Changing an antibody Fv against LFE_0963

The target was the bacterial putative regulatory protein LFE_0963: MSSRTQAFVNIGLGNVVAMGHIISIVGVNSAPVRRMREAAQEKNLLIDASEGRRTRSVIIMDSGHIILSALQPETLGNRMNGREEDSDAGDSE

The starting Fv, with VH and VL each numbered sequentially, was: VH: QVQLVQSGAEVKKPGSSVKVSCKASGGSSSFYIISWVRQAPGQGLEYLGWIVLYYGYAKYNEKFKGRVTITADKSTSTAYMELSSLRSEDTAVYYCARDYPLIISGDFSLPYWGQGTMVTVSS VL: DVVMTQSPLSLPVTLGQPASISCRSSQSLVDSDGDNDLYWFQQRPGQSPRRLIYKASNRDSGVPDRFSGSGSGTDFTLKISRVEAEDVGVYYCMQGYETIATFGQGTKLEIK

Predicted starting complex, target first:
């Protein structure tokens, strides 16, 4: 069980996820990622947090949920590493 | 470090079934994706289908739909491919191959292959 | 179904000379990131396939720089600038655009 000063990361559009449960953040278009998304969708474990905007990241959770974000993987990584301020106001691409 | 170790060669009669195993070692993630590919003697490669170990969700090449079943045991990092109603033209080496959707590693689409399992179907 | 067509199917080459293998897909392999989902594999006699090139033009680790991939959309090429004896084997292109992959027929490279 880890103790962190930032337990959640903003994944865009006012949505947050628990950082300690993220396995990886990947791009959207490789065949392995598309296979993973298809499998999660079939199991009702796909969460679309891009809210109609272009999906830029696929967030793989240790629960088996796959979360889609409009933020680029680098942006999410920087937020998790404390290099960018988190924002609840409508994040841009 | 990733190794895929397959079960041994099999000789089968027409109309029977075969089940080949593929154990992944050297990694610990249950999010492995295992693909199955076969190669008849002197022929090219033919893709059978894939499974995501964590979900147990598989998808198949339509050519084999109804005859191929791909399953997994995520606790042992092992995938299985079963082919039923065997015919002589199913004689082939059956390979498993693995990838993982990790952008930064460059490990896209089938970088790691097992040693192959020869399945011979003869009367 | 994406059909992958290779040419030539048999490629005898003199040692030290270049070799070129063509692969054509029945539809564009450009994904929404702009990447070409085309892969090249080498199969030496008696061995499992080995990936050489990913995303049309990127060499895998440990692949000699005499191997190069190029092309976009539907037309792709694998080149070997100077063929060596160890390059004998069968070369396959594969599309990774759909979640069910398909391979070309293979090109058998031989030293003449």
């Amino acid at each position: 069980m880890s103790s962190r000063t930032q337990a959640f990361v903003n994944i865009g559009l006012g949505n947050v996820v628990a950082m300690g449960h993220i396995i990886s953040i990947v791009g959207v278009n490789s065949a392995p990622v598309r296979r993973m998304r298809e499998a999660a969708q079939e199991k009702n474990l796909l969460i679309d947090a891009s809210e109609g905007r272009r999906t830029r990241s696929v967030i793989i959770m240790d629960s088996g949920h796959i979360i889609l974000s409009a933020l680029q993987p680098e942006t999410l990584g920087n937020r998790m590493n404390g290099r960018e301020e988190d924002s609840d106001a409508g994040d841009s691409e | 470090q990733v190794q895929l170790v397959q079960s041994g060669a099999e000789v089968k009669k027409p109309g029977s079934s075969v089940k080949v195993s593929c154990k992944a070692s050297g990694g610990s993630s249950s999010f492995y994706i295992i693909s199955w590919v076969r190669q008849a003697p002197g022929q090219g490669l033919e893709y059978l289908g894939w499974i995501v170990l964590y979900y147990g969700y598989a998808k198949y090449n339509e050519k084999f739909k109804g005859r191929v079943t791909i399953t997994a045991d995520k606790s042992t990092s092992t995938a299985y491919m079963e082919l039923s109603s065997l015919r002589s033209e199913d004689t082939a080496v059956y390979y498993c191959a693995r990838d993982y959707p990790l952008i930064i590693s460059g490990d896209f689409s089938l970088p790691y292959w097992g040693q192959g399992t020869m399945v011979t179907v003869s009367s | 179904d994406v059909v992958m067509t290779q040419s030539p199917l048999s490629l005898p080459v003199t040692l030290g000379q270049p070799a070129s293998i063509s692969c054509r897909s029945s539809q564009s392999l450009v994904d929404s990131d702009g990447d070409n989902d085309l892969y090249w594999f080498q199969q030496r006699p008696g061995q499992s396939p080995r990936r050489l090139i990913y995303k049309a033009s990127n060499r895998d680790s440990g692949v000699p720089d005499r191997f190069s991939g190029s092309g976009s959309g539907t037309d792709f090429t694998l080149k070997i600038s100077r063929v060596e004896a160890e390059d004998v084997g069968v070369y396959y292109c594969m599309q990774g655009y759909e979640t069910i992959a398909t391979f070309g027929q293979g090109t058998k490279l031989e030293i003449k």

All structures and binding effects described here are model predictions, and experiments might show something different.

Round 1 combined VH D99E with VL Y97L and was computed to be favorable, so both changes were kept. The longer VH Glu99 preserved the aspartate's salt bridge to target Arg35 and its contact with Pro32. VL Leu97 retained a backbone hydrogen bond to target Arg34, and the backbone of VH Leu102 gained one to target Ser24. Contacts at the changed positions did not explain the improvement.

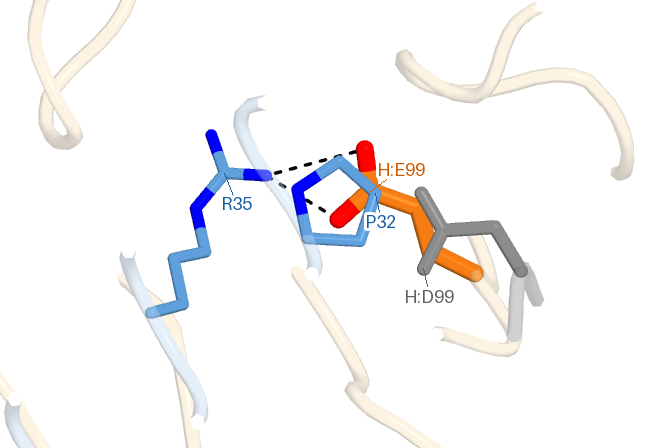
VH D99E beside target Pro32 and Arg35, with the old side chain gray, the new one orange and target residues blue. In every panel, a dashed line is a polar contact in that particular model; the text counts only contacts that most of the models share.

In round 2, VH W50D was computed to be unfavorable against the best design so far and was dropped. The tryptophan had lain against target Arg35 and Glu38. Aspartate formed a salt bridge to Arg35, but VH Glu99 lost its own, and VH Pro101 lost contact with target Pro32 and Val33. The new acid apparently displaced an existing partner while giving up a broad aromatic surface.

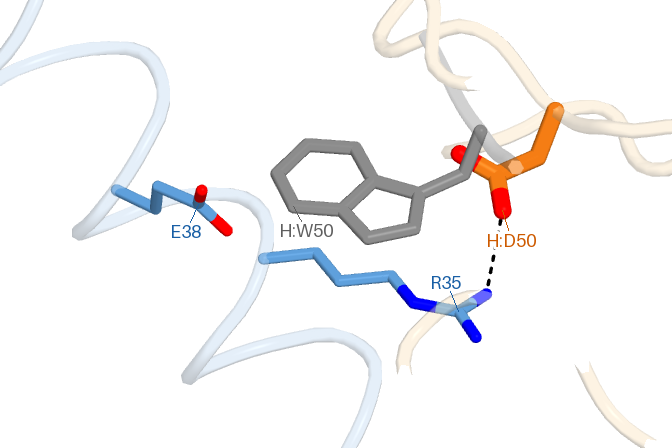
VH W50D with target Arg35 and Glu38.

Round 3 tried VH Y54R, which was computed to be favorable and was carried forward. Tyrosine had hydrogen-bonded to the backbone of target Ser63 and rested against Gly64. Arginine bonded to the backbone at both Asp62 and Ser63. Its flexible chain and hydrogen-bond donors probably suited the carbonyls of this loop.

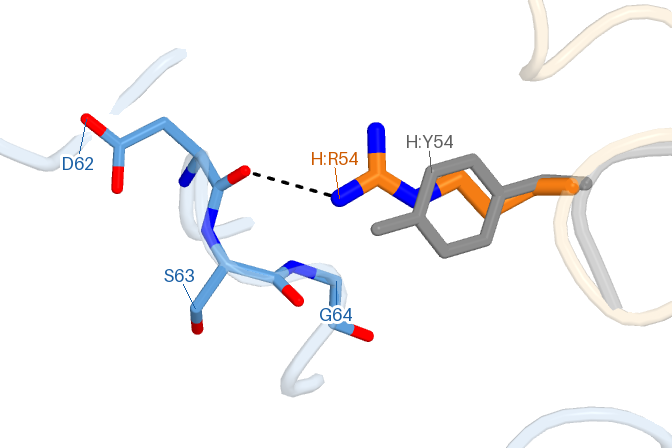
VH Y54R beside target Asp62, Ser63 and Gly64.

Round 4 brought VH V52A, G106A, F108N and S109A. Together they were computed to be favorable, and all entered the best design so far. VH Ala52 only grazed target Ala39, where valine had sat closely, and VH Asn108 gave up the phenylalanine's contact with target Ser30. VH position 106 still had no steady contact, and 109 remained marginal.

Around them, VH Trp50 reached target Ala39 and VH Phe31 and Ile33 settled against target Met36, although VL Leu97 lost its backbone bond to target Arg34. Smaller side chains may have let their neighbors fit more closely, but no single change could be credited.

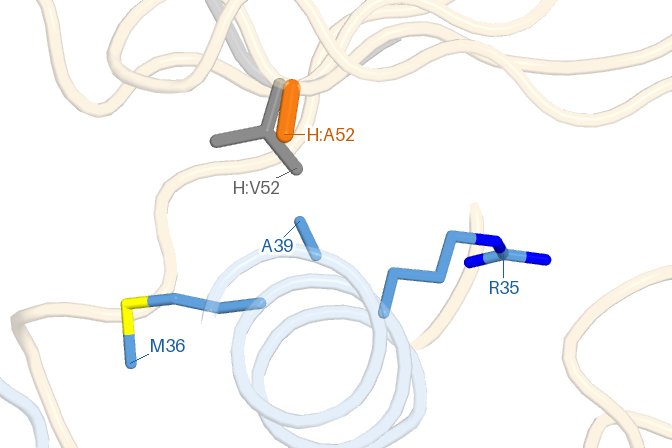
VH V52A near target Arg35, Met36 and Ala39.

Round 5 grouped VH F31N, Y57H and N108F with VL D37Y. The set was computed to be strongly unfavorable and was discarded. VH Phe31 had covered target Ile23, Met36 and Ile60, whereas asparagine merely brushed Met36. VL Tyr37 lacked the aspartate's salt bridge to target Arg34. Since VH His57 kept the tyrosine's contacts and VH position 108 stayed peripheral, the lost hydrophobic cover and charge pairing were the likelier causes.

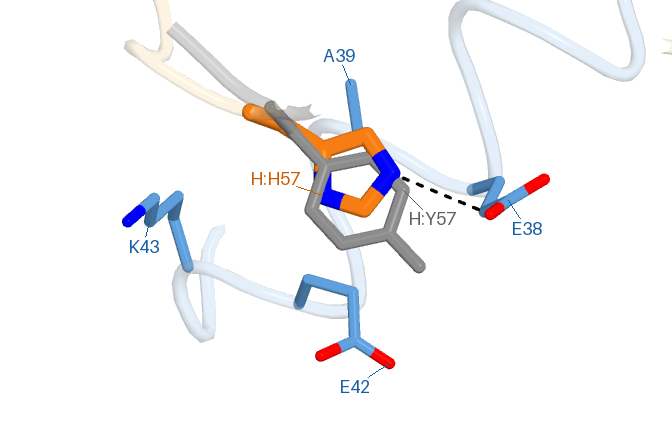
VH Y57H with target Glu38, Ala39, Glu42 and Lys43.

VH I33L and A109R, paired in round 6, were computed to be strongly unfavorable and were not kept. Leucine touched target Pro32, Arg35 and Met36 as isoleucine had, but VH Arg109 put a positive charge close to target Arg35. VH Tyr47 lost its hydrogen bond to Arg35, and VH Trp50 lost contact with target Glu38 and Ala39. Repulsion and crowding were plausible causes, though leucine's different shape may have contributed.

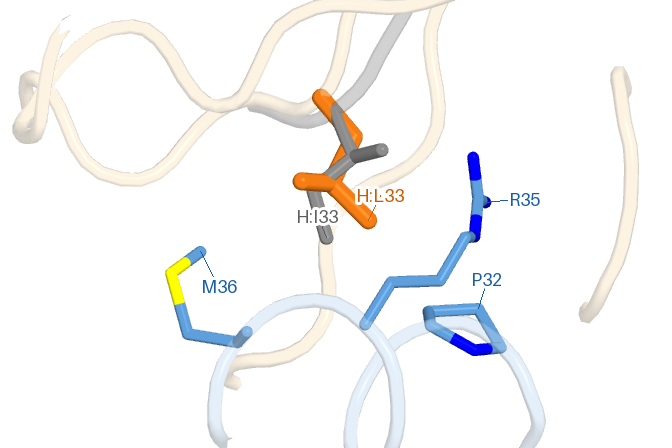
VH I33L beside target Pro32, Arg35 and Met36.

Round 7 tested VL D37N alone. It was computed to be roughly neutral, and the aspartate stayed. The salt bridge to target Arg34 became a hydrogen bond, suggesting that a polar partner of similar size could serve here without a charge.

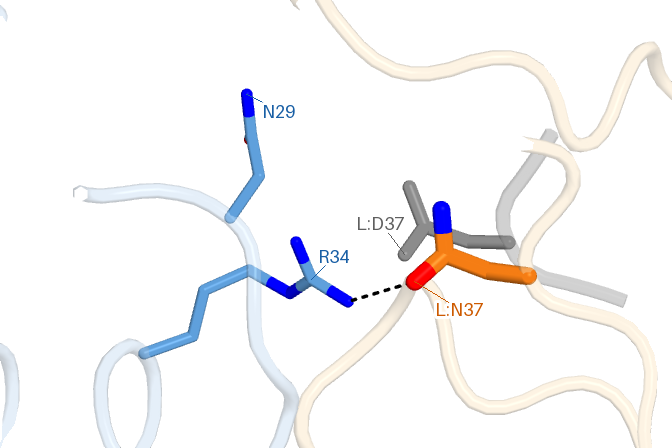
VL D37N near target Asn29 and Arg34.

In round 8, VH Y57H accompanied the reversions VH R54Y, E99D and N108F, a combination computed to be strongly unfavorable and set aside. VH Tyr54 traded the bond to the backbone of target Asp62 for contacts with Ser63 and Gly64. VH His57 and Asp99 preserved the contacts at their positions, while VH Phe108 made no steady one. Among other shifts, VH Phe31 left target Met36 and VH Trp50 left target Ala39. Undoing the beneficial arginine probably explained part of the decline.

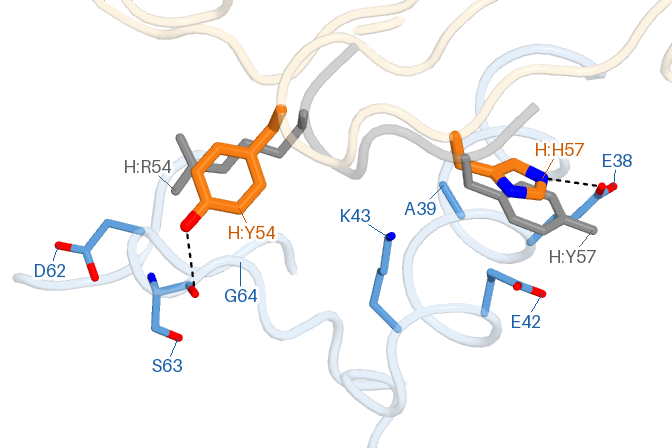
VH Y57H and R54Y with target residues including Glu38, Glu42, Asp62 and Ser63.

The change in round 9, VH Y57W, was computed to make little difference and was not adopted. Tryptophan lost the tyrosine's hydrogen bond to target Glu38, but still lay along Glu38, Ala39 and Glu42 and extended to Lys43. The wider ring may have compensated for the missing bond.

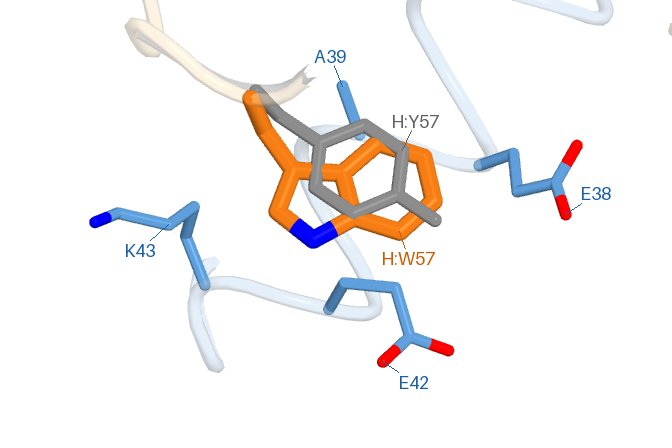
VH Y57W alongside target Glu38, Ala39, Glu42 and Lys43.

Round 10 introduced VH Y55F, which was computed to be about neutral, so tyrosine remained. Phenylalanine lost the contact with target Gly64, including the hydrogen bond to its backbone, but stayed among Met36, Ala39, Ala40 and Leu45 and reached Ile66. In this largely nonpolar pocket, the hydroxyl appeared dispensable.

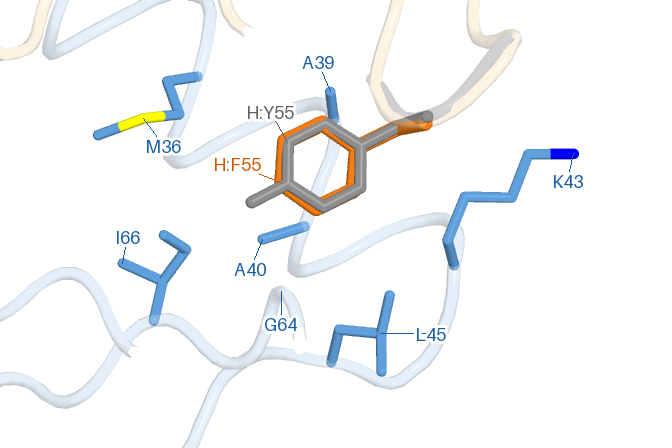
VH Y55F among target residues including Met36, Leu45, Gly64 and Ile66.

Round 11 joined VH E99W to VL S32Q, D37E and K55N. The result was computed to be strongly unfavorable, and none was retained. VH Trp99 still touched target Pro32 but could not form a salt bridge with Arg35. VL Gln32 and Asn55 lost their predecessors' hydrogen bonds to target Asn29, while VL Glu37 maintained the bridge to target Arg34. The lost polar contacts probably mattered, though their shares could not be separated.

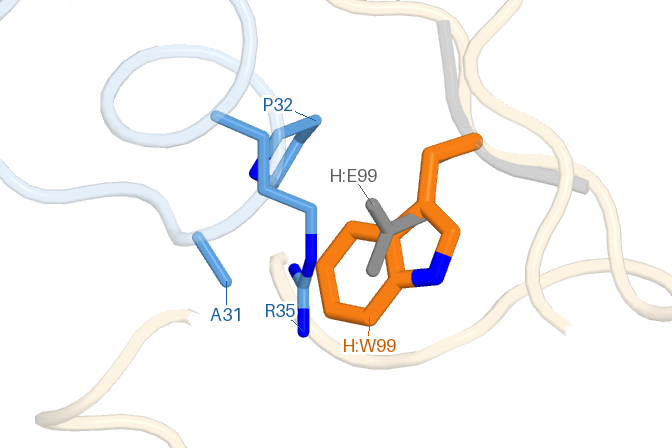
VH E99W near target Ala31, Pro32 and Arg35.

For round 12, the effect of VH F31Y with S105G was computed to be essentially neutral, leaving the best design so far unchanged. Tyrosine covered target Ile23, Met36 and Ile60 as phenylalanine had, and added a hydrogen bond to the backbone of Met61. Neither residue at VH position 105 engaged the target steadily. The added bond brought no evident gain, perhaps because it only replaced a bond to water.

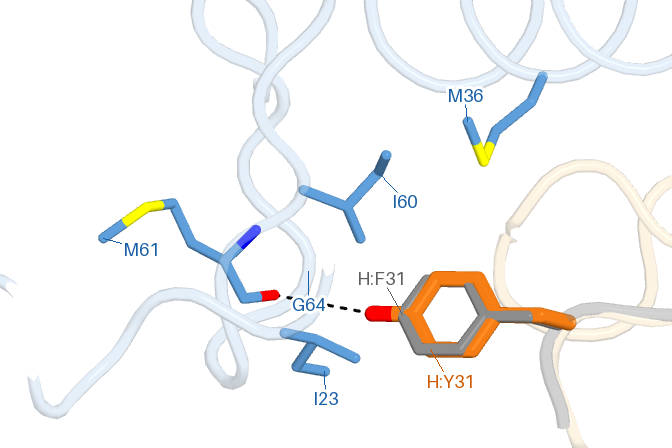
VH F31Y with target Ile23, Met36, Ile60, Met61 and Gly64.

Round 13 paired VH Y57Q with VL D37L and was computed to be unfavorable, so both were dropped. Glutamine stayed against target Ala39 and Glu42 but lost the tyrosine's hold on Glu38. Leucine only skimmed target Arg34, offering neither the salt bridge of aspartate nor the hydrogen bond of asparagine. VL Lys55 also lost its bond to the backbone of target Asn29. Either change could have been responsible.

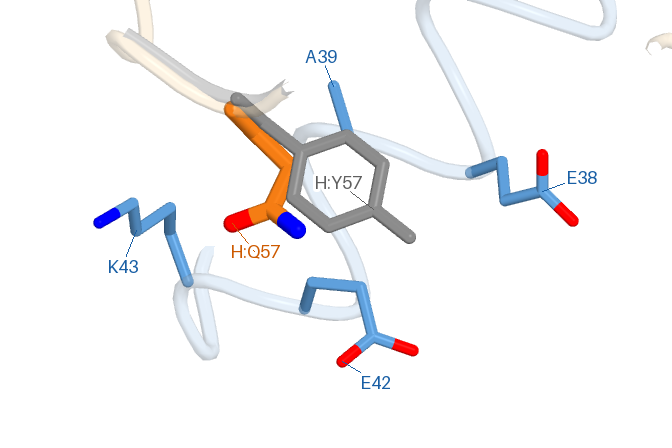
VH Y57Q beside target Glu38, Ala39, Glu42 and Lys43.

VH I104V and VL G96Y followed in round 14, were computed to be unfavorable and went no further. Valine preserved the contact with target Val26. VL Tyr96 kept the backbone bond to target Arg34, added contact with Ala31 and Arg35, and hydrogen-bonded to Arg35. However, VH Phe31, VH Trp50 and VL Asp31 lost their close fit to target Met36, Ala39 and Asn29, respectively. Accommodating a ring in place of glycine may have unsettled the wider interface.

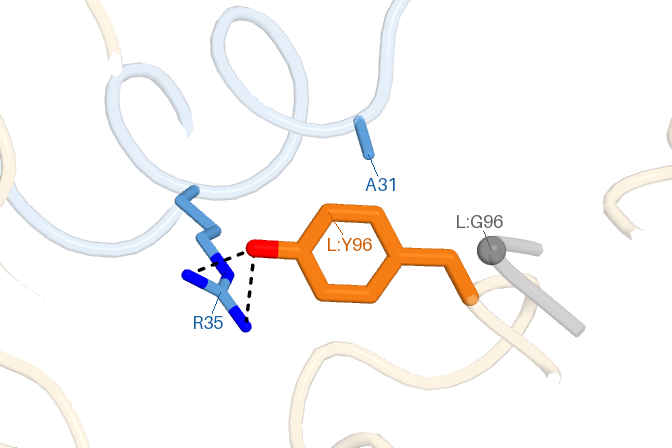
VL G96Y with target Ala31 and Arg35.

Round 15 made VH I33D and VL E98Y, a pair computed to be strongly unfavorable and discarded. VH Asp33 gained a salt bridge to target Arg35 but surrendered the isoleucine's contacts with Pro32 and Met36. VL position 98 lost only a glancing contact with target Arg35. Placing a charge against nonpolar residues seemed the likelier problem, and the bond from VH Arg54 to the backbone of target Asp62 disappeared too.

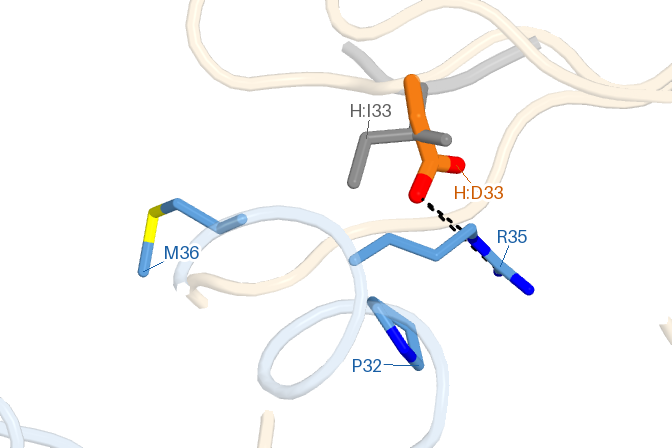
VH I33D near target Pro32, Arg35 and Met36.

In round 16, VH W50D was tried on the updated design, where it was computed to be strongly unfavorable and was rejected. The ring's contacts with target Arg35, Glu38 and Ala39 gave way to a salt bridge with Arg35, which lost its links to VH Glu99 and Tyr47. The penalty may have exceeded that of round 2 because tryptophan now also covered target Ala39.

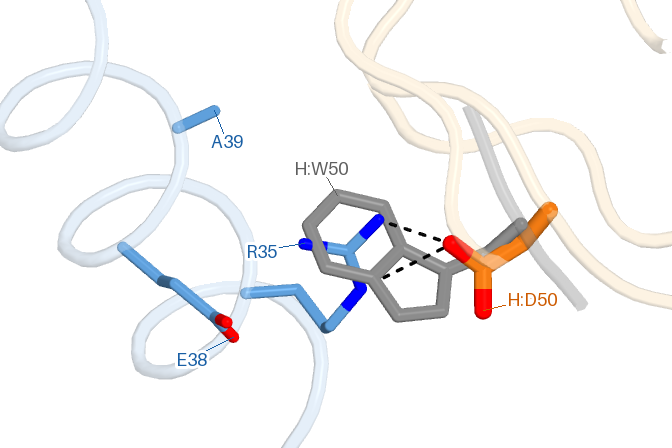
VH W50D beside target Arg35, Glu38 and Ala39.

Round 17 combined VH R54H, Y57N and K59R with VL K55S. This was computed to be strongly unfavorable, and the best design so far stood. VH His54 lost the bond to the backbone of target Asp62, and VL Ser55 the bond to that of target Asn29. VH Asn57 left target Glu38 and hydrogen-bonded to Glu42 and the Ala39 backbone, while VH Arg59 preserved the salt bridge to Glu38. The shorter side chains apparently could not reach their former partners, and the new bonds did not compensate.

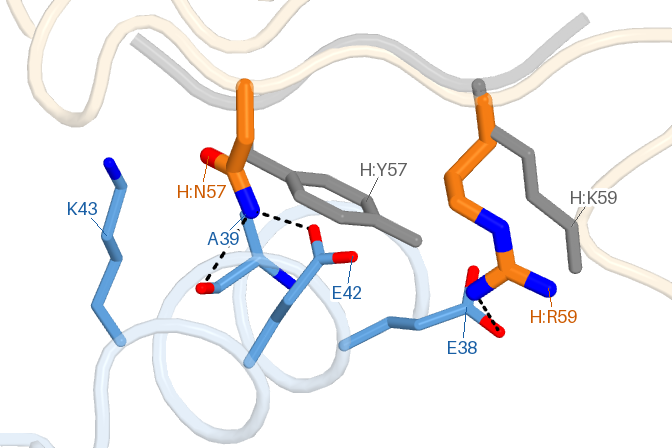
VH Y57N and K59R with target Glu38, Ala39, Glu42 and Lys43.

VL A101G, in round 18, was computed to be near neutral and was not kept. Alanine had made only faint contact with target Arg35, and glycine made no steady contact. VH Phe31 lost target Met36 and VH Trp50 lost target Ala39 without an evident cost, so those particular contacts were unlikely to explain earlier outcomes by themselves.

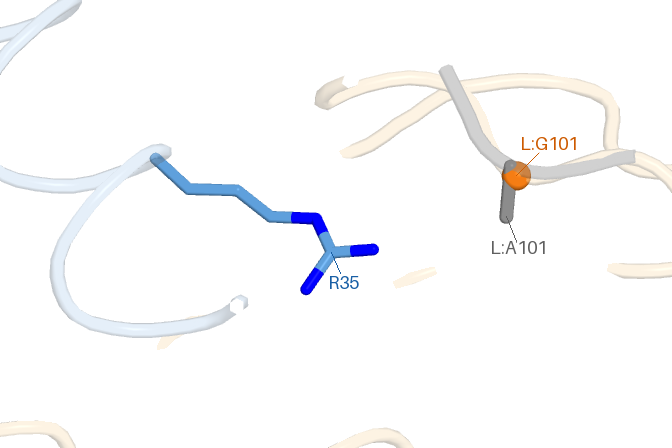
VL A101G near target Arg35.

The best design overall was the one from round 4: VH: QVQLVQSGAEVKKPGSSVKVSCKASGGSSSFYIISWVRQAPGQGLEYLGWIALRYGYAKYNEKFKGRVTITADKSTSTAYMELSSLRSEDTAVYYCAREYPLIISADNALPYWGQGTMVTVSS VL: DVVMTQSPLSLPVTLGQPASISCRSSQSLVDSDGDNDLYWFQQRPGQSPRRLIYKASNRDSGVPDRFSGSGSGTDFTLKISRVEAEDVGVYYCMQGLETIATFGQGTKLEIK

It carried VH V52A, Y54R, D99E, G106A, F108N and S109A with VL Y97L. It was computed to be far more favorable than the start, and its interface was predicted with confidence.

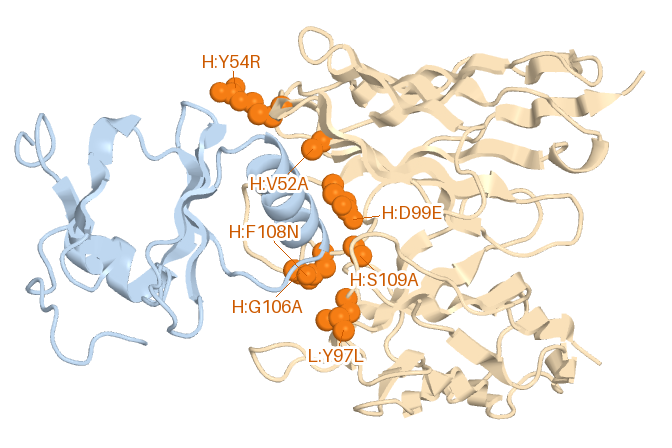
The final complex, with the target pale blue, the binder pale orange and side chains that differ from the start shown as orange spheres.

Against this target, the predictions favored nonpolar cover for the helix around Met36 and the neighboring strands. That meant an aromatic ring at VH 31 over target Ile23 and Ile60, isoleucine at VH 33 against target Pro32 and Met36, and tryptophan at VH 50 along target Arg35 and Glu38. Tyrosine or phenylalanine served at VH 55, and tyrosine or tryptophan at VH 57. Smaller residues at VH 52, 108 and 109 were favored as part of a group.

Around that core, the predictions favored matched polar partners: an acid at VH 99 for target Arg35, aspartate or asparagine at VL 37 for target Arg34, a basic residue at VH 59 for target Glu38, and VL Ser32 and Lys55 for target Asn29. Arginine at VH 54, reaching the target backbone at Asp62, was the only change computed to help when tried alone. The predictions argued against trading VH Trp50 or Ile33 for another acid near target Arg35 and, on the evidence of combined changes, against a positive charge at VH 109 or a bulky ring at VL 96.